# A helical minibinder against a Bacteroidales DUF3244 protein

## The starting interface

The starting design was an 80-residue minibinder that rested its first and third helices against strands and neighbouring loops of a DUF3244 domain-containing protein from Bacteroidales. All structures and binding effects described here were computed, and none was measured.

Target sequence: MMCFQIYAESKPSSNKNEGQQQLIRIFTSNSNRPRCPGRHLTCMYAGDHVTIDLPESISFAEIDIKDNETSVVTGVITYSDPTMYFESLSGSYDIFVITHSLDGTEQQYTATLNF

Starting binder sequence: SSEEERRAVFDIVAAEFTAYLMRLGRRYGLPDEMRRRPAEVVEESRGGSVDTLLDRLKALQRRFRRKGRLLRLLRRLRRQ

Predicted complex (target, then binder):
């Protein structure tokens, strides 16, 4: 009897080309002190761009948007220029974000975006 | 000490962004001259602000991405 729970939660159906999505932290490189609880990031998006509300402590972030396991858009944003533009997308994609703090800490976030 | 703090932050950002660009260059199979550019940009930016370094490395990332797309296209054409 094996029940694998992948992620069974079906998303509410909304056919919007723009939206807002909370990014979920899945990794942090700093293991010395887990004092910063899951600071979440908010991704605002539309068909041709994403904007992420980076805190001031982040120098830059890598962004990778994937169709399944295939990368379709890659880029970088900074605290002062937090929007990445690209050729219009439609449908469901996974976004992966790696933030790089001014102190050298790396954190990885992910979410599903519905363009 | 403020200058010392600025230099420390600069070095961290430079090292992390350079590591990212090296990964991207390997993924795209970029030529050696481009793979040397991140270190050159860091040295050209030394003594300046971290924001200026970031702007220059972002511009370099765009060049890496465009070259990578060109190389992928050329590989496709050779299959014909």
């Amino acid at each position: 009897m094996m029940c694998f729970q992948i992620y069974a939660e079906s998303k509410p159906s909304s056919n919007k080309n723009e939206g807002q999505q909370q990014l979920i932290r899945i990794f942090t490189s700093n293991s010395n002190r887990p004092r910063c609880p899951g600071r979440h990031l908010t991704c605002m998006y539309a068909g041709d761009h994403v904007t992420i509300d980076l805190p001031e402590s982040i120098s830059f972030a890598e962004i990778d948007i994937k169709d399944n396991e295939t990368s379709v858009v890659t880029g970088v944003i900074t605290y002062s220029d937090p929007t990445m533009y690209f050729e219009s997308l439609s449908g469901s994609y996974d976004i992966f974000v790696i933030t790089h703090s001014l102190d050298g800490t790396e954190q990885q976030y992910t979410a599903t975006l519905n363009f | 000490s403020s200058e010392e703090e600025r230099r420390a932050v600069f070095d961290i950002v430079a090292a992390e962004f350079t590591a990212y660009l090296m990964r991207l260059g390997r993924r795209y199979g970029l030529p050696d001259e481009m793979r040397r550019r991140p270190a050159e940009v860091v040295e050209e930016s030394r003594g300046g602000s971290v924001d200026t370094l970031l702007d220059r490395l972002k511009a370099l990332q765009r060049r890496f991405r465009r070259k990578g797309r060109l190389l992928r296209l050329l590989r496709r054409l050779r299959r014909q």

On the binder's helix 1, Val9 and Ile12 met the target's loop residues Leu102 and Asp103. Further along, the binder's Glu16 lay against the target's Phe60, His100 and Gly104, hydrogen bonding to His100 while sitting near the like-charged Glu106. The binder's Phe17 covered the target's Phe60 and Val76, its Tyr20 lay on Glu62 and Val76, and its Arg23 formed a salt bridge with Glu62.

From helix 3, the binder's Leu54 touched the target's Ser59, Phe60 and Thr78, its Lys58 touched Thr78 and paired with Asp81, and its Gln61 rested on Val76. Each variant introduced a swap into the best design so far and was compared with that design.

## Helix 1 along the strands and loop

The Phe17Ile variant sharply reduced predicted binding. The binder's phenylalanine had spanned the target's Phe60 and Val76, and with isoleucine the complex could not be modelled reliably. A shorter, branched side chain probably cannot cover this hydrophobic patch as a flat ring does.

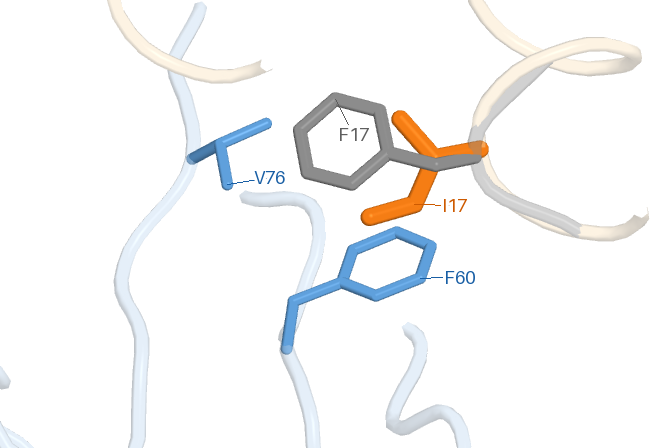
Phe17Ile, overlaid on the earlier pose beside the target's Phe60 and Val76, with the old side chain in gray, the new one in orange and target residues in blue. The close-ups each come from a single predicted structure, whose polar contacts are dashed; some don't hold up in repeat predictions, and the text doesn't count them.

Under Arg27Gln, predicted affinity held steady. The arginine had only grazed the target's Thr74, and glutamine made no lasting contact, suggesting that this charge contributed little. A hydrogen bond appeared between the binder's Arg65 and the Thr74 backbone without evident benefit, and the swap was not kept.

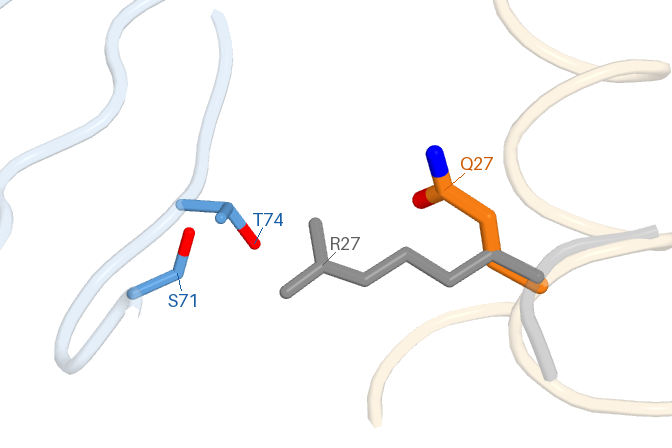
Arg27Gln with the target's Ser71 and Thr74.

Predicted binding under Val9Glu was improved, and this variant became the best design so far. Glutamate lay against the target's Leu102 as valine had, presumably using its methylene groups while leaving its charge in solvent. The Arg65 bond to the target's Thr74 backbone appeared again, but it had brought no gain in the previous variant, so the contacts did not clearly explain the improvement.

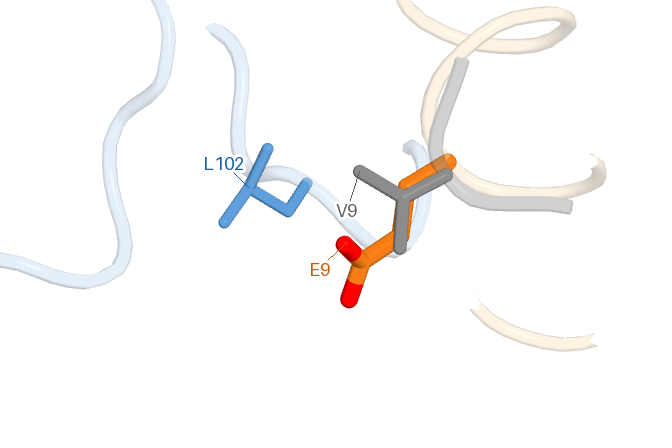
Val9Glu with the target's Leu102.

Glu16Leu greatly weakened predicted binding. The glutamate had touched the target's Phe60 and hydrogen bonded to His100, and leucine gave no trustworthy pose. Although the swap removed a charge near the target's Glu106, this partly polar site appeared to suit an acidic group better than a hydrocarbon.

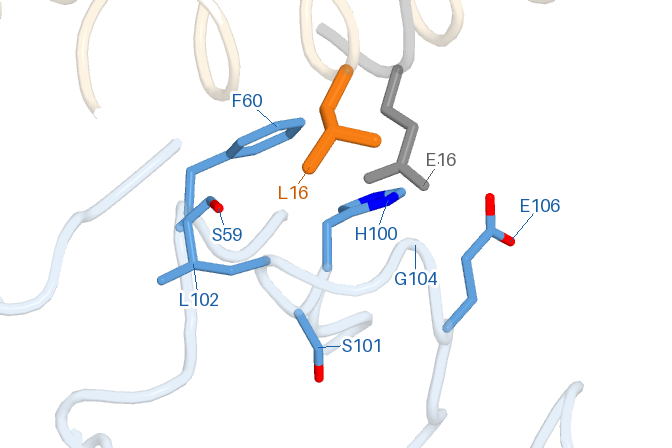
Glu16Leu among the target's Phe60, His100, Gly104 and Glu106.

With Arg27Lys, computed affinity stayed about level. In this comparison the arginine brushed the target's Ser71, whereas lysine brushed Thr74. Like the glutamine result, this suggested a tolerant position at the rim, and the best design so far was unchanged.

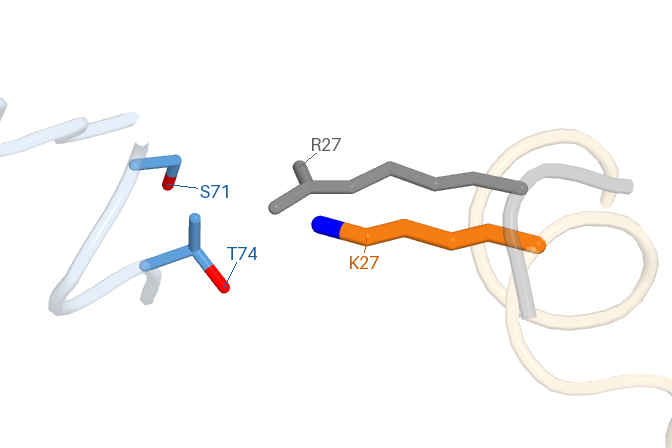
Arg27Lys with the target's Ser71 and Thr74.

## Helices 1 and 3 around Val76, Phe60 and Leu102

Modelled binding was impaired by Gln61Asn. Glutamine had lightly touched the target's Thr74, Gly75 and Val76, while asparagine, one methylene shorter, reached only Val76. The binder's Arg65 also exchanged its bond to the Thr74 backbone for another hydrogen bond to that residue. The longer amide probably fitted better along this strand.

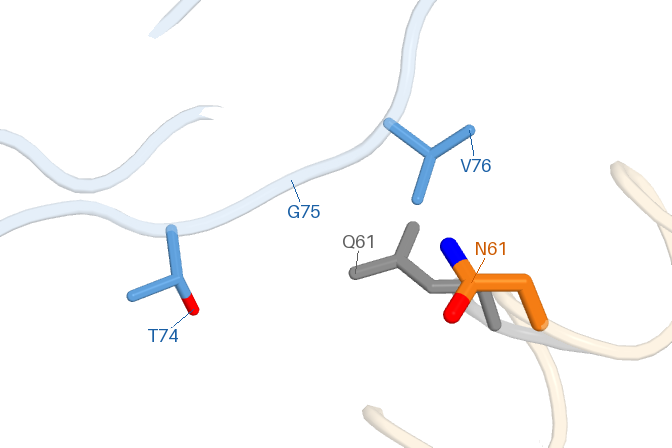
Gln61Asn with the target's Thr74, Gly75 and Val76.

The Glu16Val variant caused a large drop in predicted binding. No dependable pose replaced the glutamate's contacts with the target's Phe60 and His100. A smaller hydrophobic residue thus fared as poorly as leucine, pointing to polarity as the likely requirement, although valine's low helix propensity may have added to the cost.

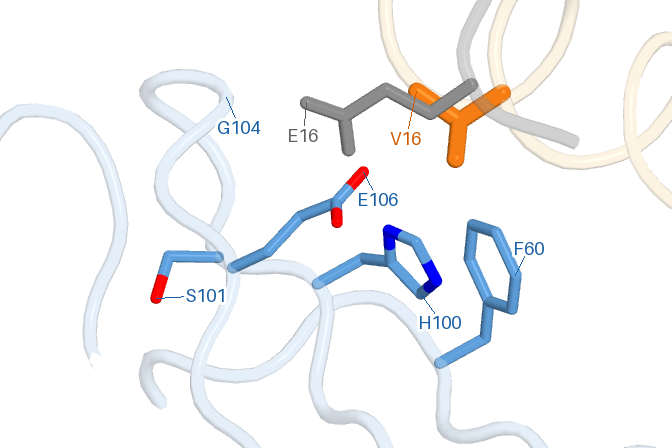
Glu16Val among the target's Phe60, His100 and Glu106.

Under Leu24Ile, expected affinity hardly moved. The leucine's faint contact with the target's Thr74 disappeared, and the binder's Ile12 gained a contact with the target's Leu102. The touch on Thr74 seemed dispensable, but the swap offered no advantage and was set aside.

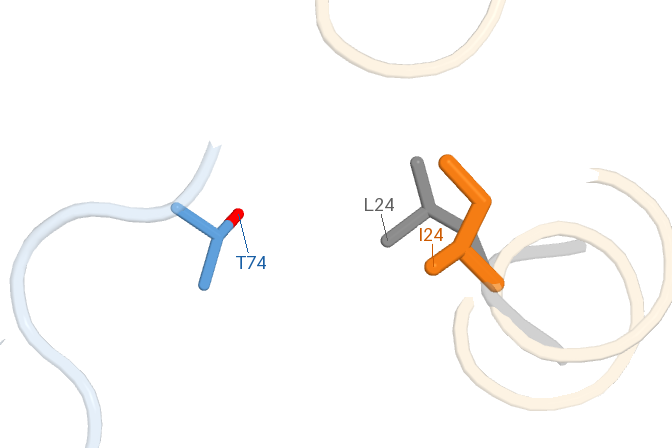
Leu24Ile with the target's Thr74.

Predicted binding under Glu9Trp was severely impaired. Glutamate had rested on the target's Leu102, whereas the tryptophan variant could not be placed with confidence. Since both valine and glutamate had been accommodated, the bulky indole was probably too large for the space beside this loop.

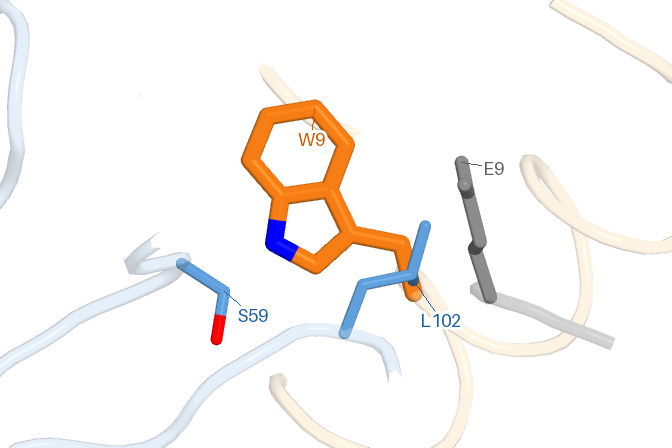
Glu9Trp with the target's Ser59 and Leu102.

Tyr20Arg lowered predicted binding substantially. The tyrosine had lain across the target's Glu62 and Val76, and arginine left the binding mode uncertain. Although arginine could in principle pair with Glu62, its flexible, charged side chain was presumably a poor substitute for a ring over Val76.

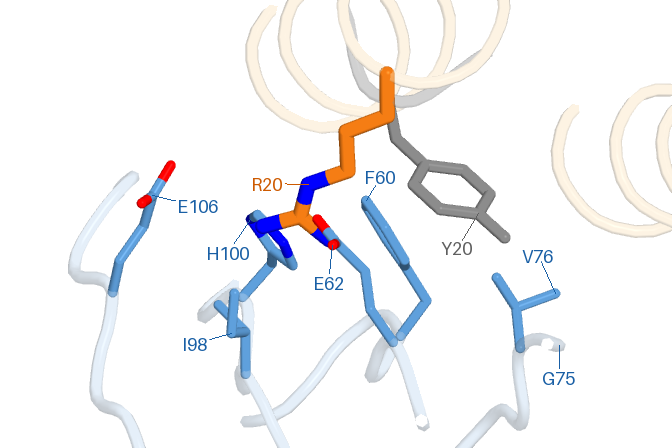
Tyr20Arg, overlaid on the earlier pose, with target residues including Phe60, Glu62 and Val76.

With Val50Ala, computed affinity fell steeply, and no reliable pose emerged. This helix 3 valine had made only marginal contact with the target's Leu102, too little to explain the loss. It may have helped support the binder's own helices.

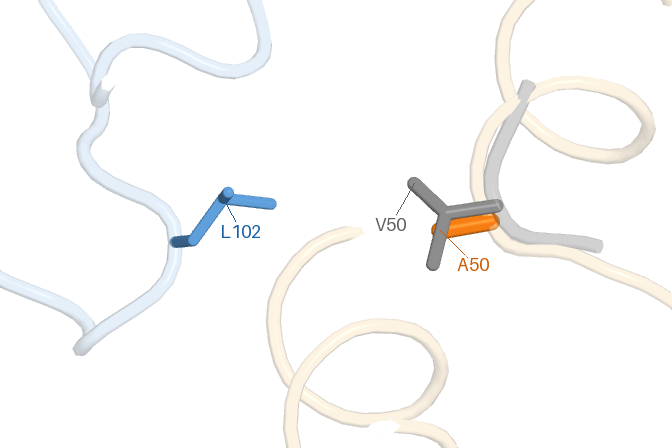
Val50Ala, overlaid on the earlier pose, with the target's Leu102.

Binding was predicted to be weaker under Arg72Tyr. Neither residue made a persistent contact with the target, and a new hydrogen bond from the binder's Tyr28 to the target's Thr74 did not rescue the variant. The contacts left this result unexplained.

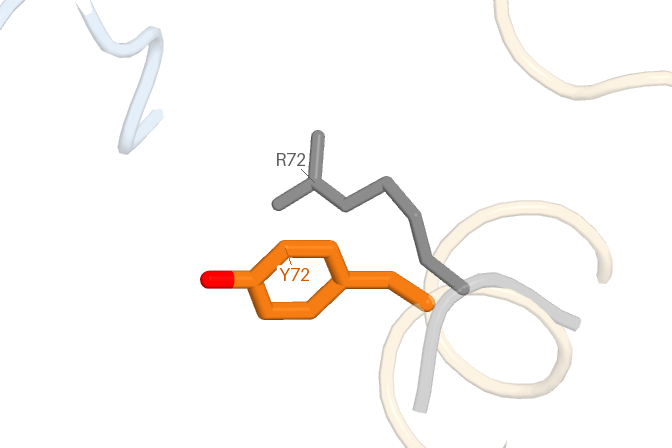
Arg72Tyr, with the old binder overlaid on the new pose and no target residue near enough to be drawn.

The Leu24Val variant improved predicted binding and became the best design so far, retaining Glu9. Valine gave up the leucine's slight touch on the target's Thr74, and the binder's Arg65 lost its bond to the Thr74 backbone. These losses could not account for a gain. Because isoleucine had been neutral, the smaller size of valine may have let the helices settle more favourably.

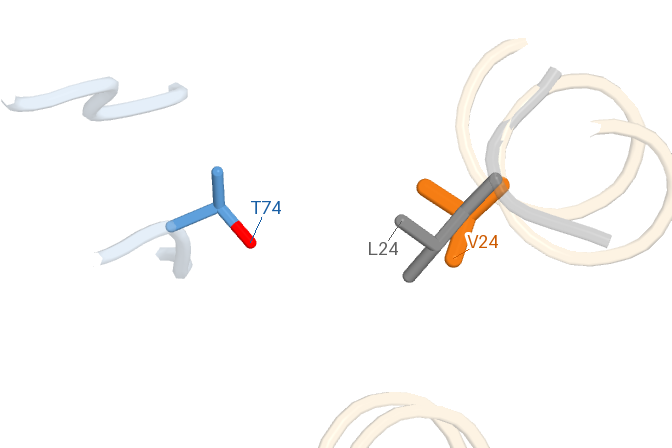
Leu24Val with the target's Thr74.

## Facing the acidic residues Asp81, Glu106 and Glu62

Under Lys58Tyr, predicted affinity went down markedly. Lysine had lain against the target's Thr78 and formed a salt bridge with Asp81, and tyrosine produced no credible pose. The swap removed the charge and added a broad, rigid ring, and this variant alone could not separate those effects.

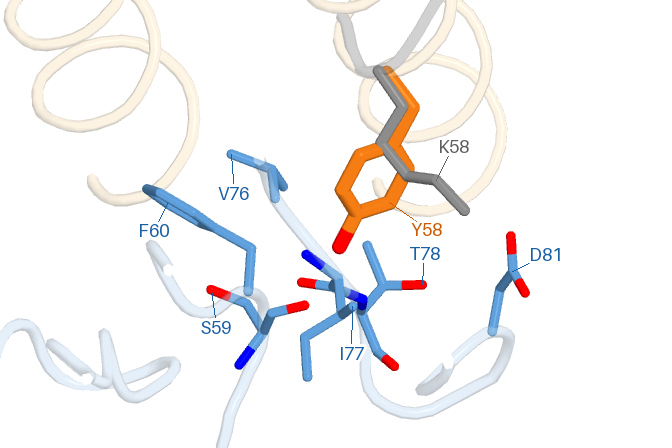
Lys58Tyr, overlaid on the earlier pose, with target residues including Val76, Thr78 and Asp81.

Modelled binding was strengthened by Glu16Asp, which joined Glu9 and Val24 in the best design so far. Aspartate kept the contact with the target's Phe60 and remained near Glu106, but lost the contact with Gly104 and the hydrogen bond to His100. Meanwhile, the binder's Val13 came to rest on the target's Ser59.

The His100 bond was therefore apparently not essential. Taken with the leucine and valine results, this suggested a preference for a compact acidic residue, which may have let helix 1 sit closer.

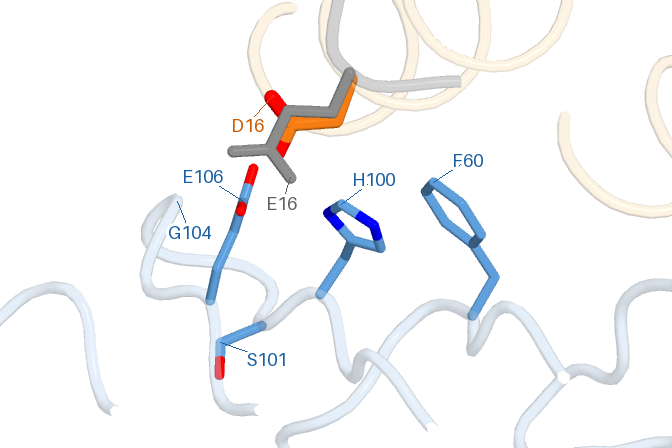
Glu16Asp among the target's Phe60, His100, Gly104 and Glu106.

Tyr20Ala strongly reduced predicted binding. Alanine still touched the target's Glu62 but no longer reached Val76. The binder's Val13 moved from the target's Ser59 to Leu102, its Phe17 gained Thr78, and its Arg27 bonded to the backbone of Ser71. These new contacts did not compensate, and together with the arginine result this implied a need for the ring over Val76.

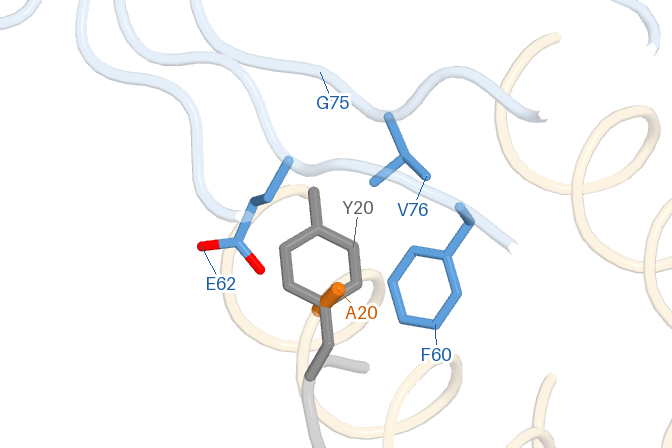
Tyr20Ala with the target's Phe60, Glu62, Gly75 and Val76.

With Lys58Leu, predicted affinity was essentially preserved, and the swap was not adopted. Leucine replaced the salt bridge with packing against the target's Val76, Thr78 and Asp81, while the binder's Arg65 gained a hydrogen bond to the backbone of the target's Tyr85. The charge thus seemed replaceable, making ring bulk or shape the likelier problem with tyrosine.

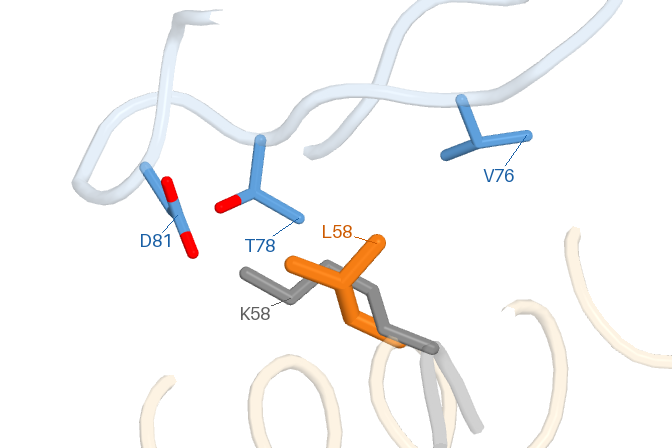
Lys58Leu with the target's Val76, Thr78 and Asp81.

## What the target wants from a binder

The best design overall carried Val9Glu + Glu16Asp + Leu24Val. It was predicted to bind far better than the starting design, with a confidently modelled interface.

Final binder sequence: SSEEERRAEFDIVAADFTAYLMRVGRRYGLPDEMRRRPAEVVEESRGGSVDTLLDRLKALQRRFRRKGRLLRLLRRLRRQ

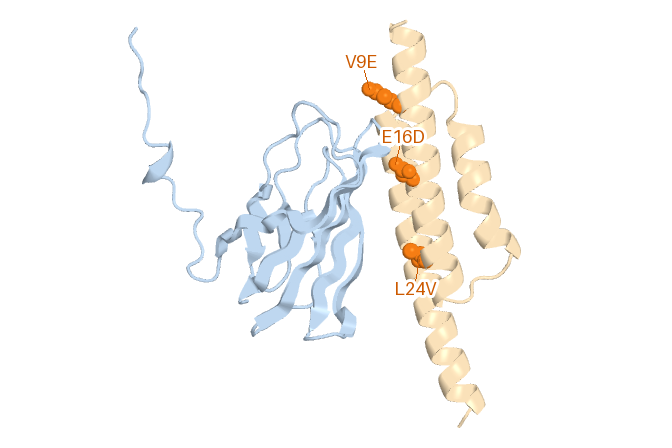
The whole final complex, with the target in pale blue, the binder in pale orange and side chains that differ from the start as orange spheres.

The predictions favoured an aromatic centre, with the binder's Phe17 and Tyr20 covering the target's Phe60, Val76 and Glu62. Beside it, binder position 16 did best with a short acid, despite the target's nearby Glu106. Glutamate was preferred at position 9, against the target's Leu102, and valine at position 24, just off the interface.

On helix 3, the predictions favoured keeping Val50, Arg72 and the reach of Gln61. Position 58 accepted either lysine, pairing with the target's Asp81, or leucine, packing beside it. The binder's Ile12, Val13, Arg23 and Leu54 also contributed contacts but were never varied, while position 27 tolerated each polar residue tried.

The changes to avoid, according to these predictions, were removing the ring at binder position 17 or 20, putting an aliphatic residue at 16, shortening the side chain at 50 or 61, and introducing a bulky aromatic at 9, 58 or 72.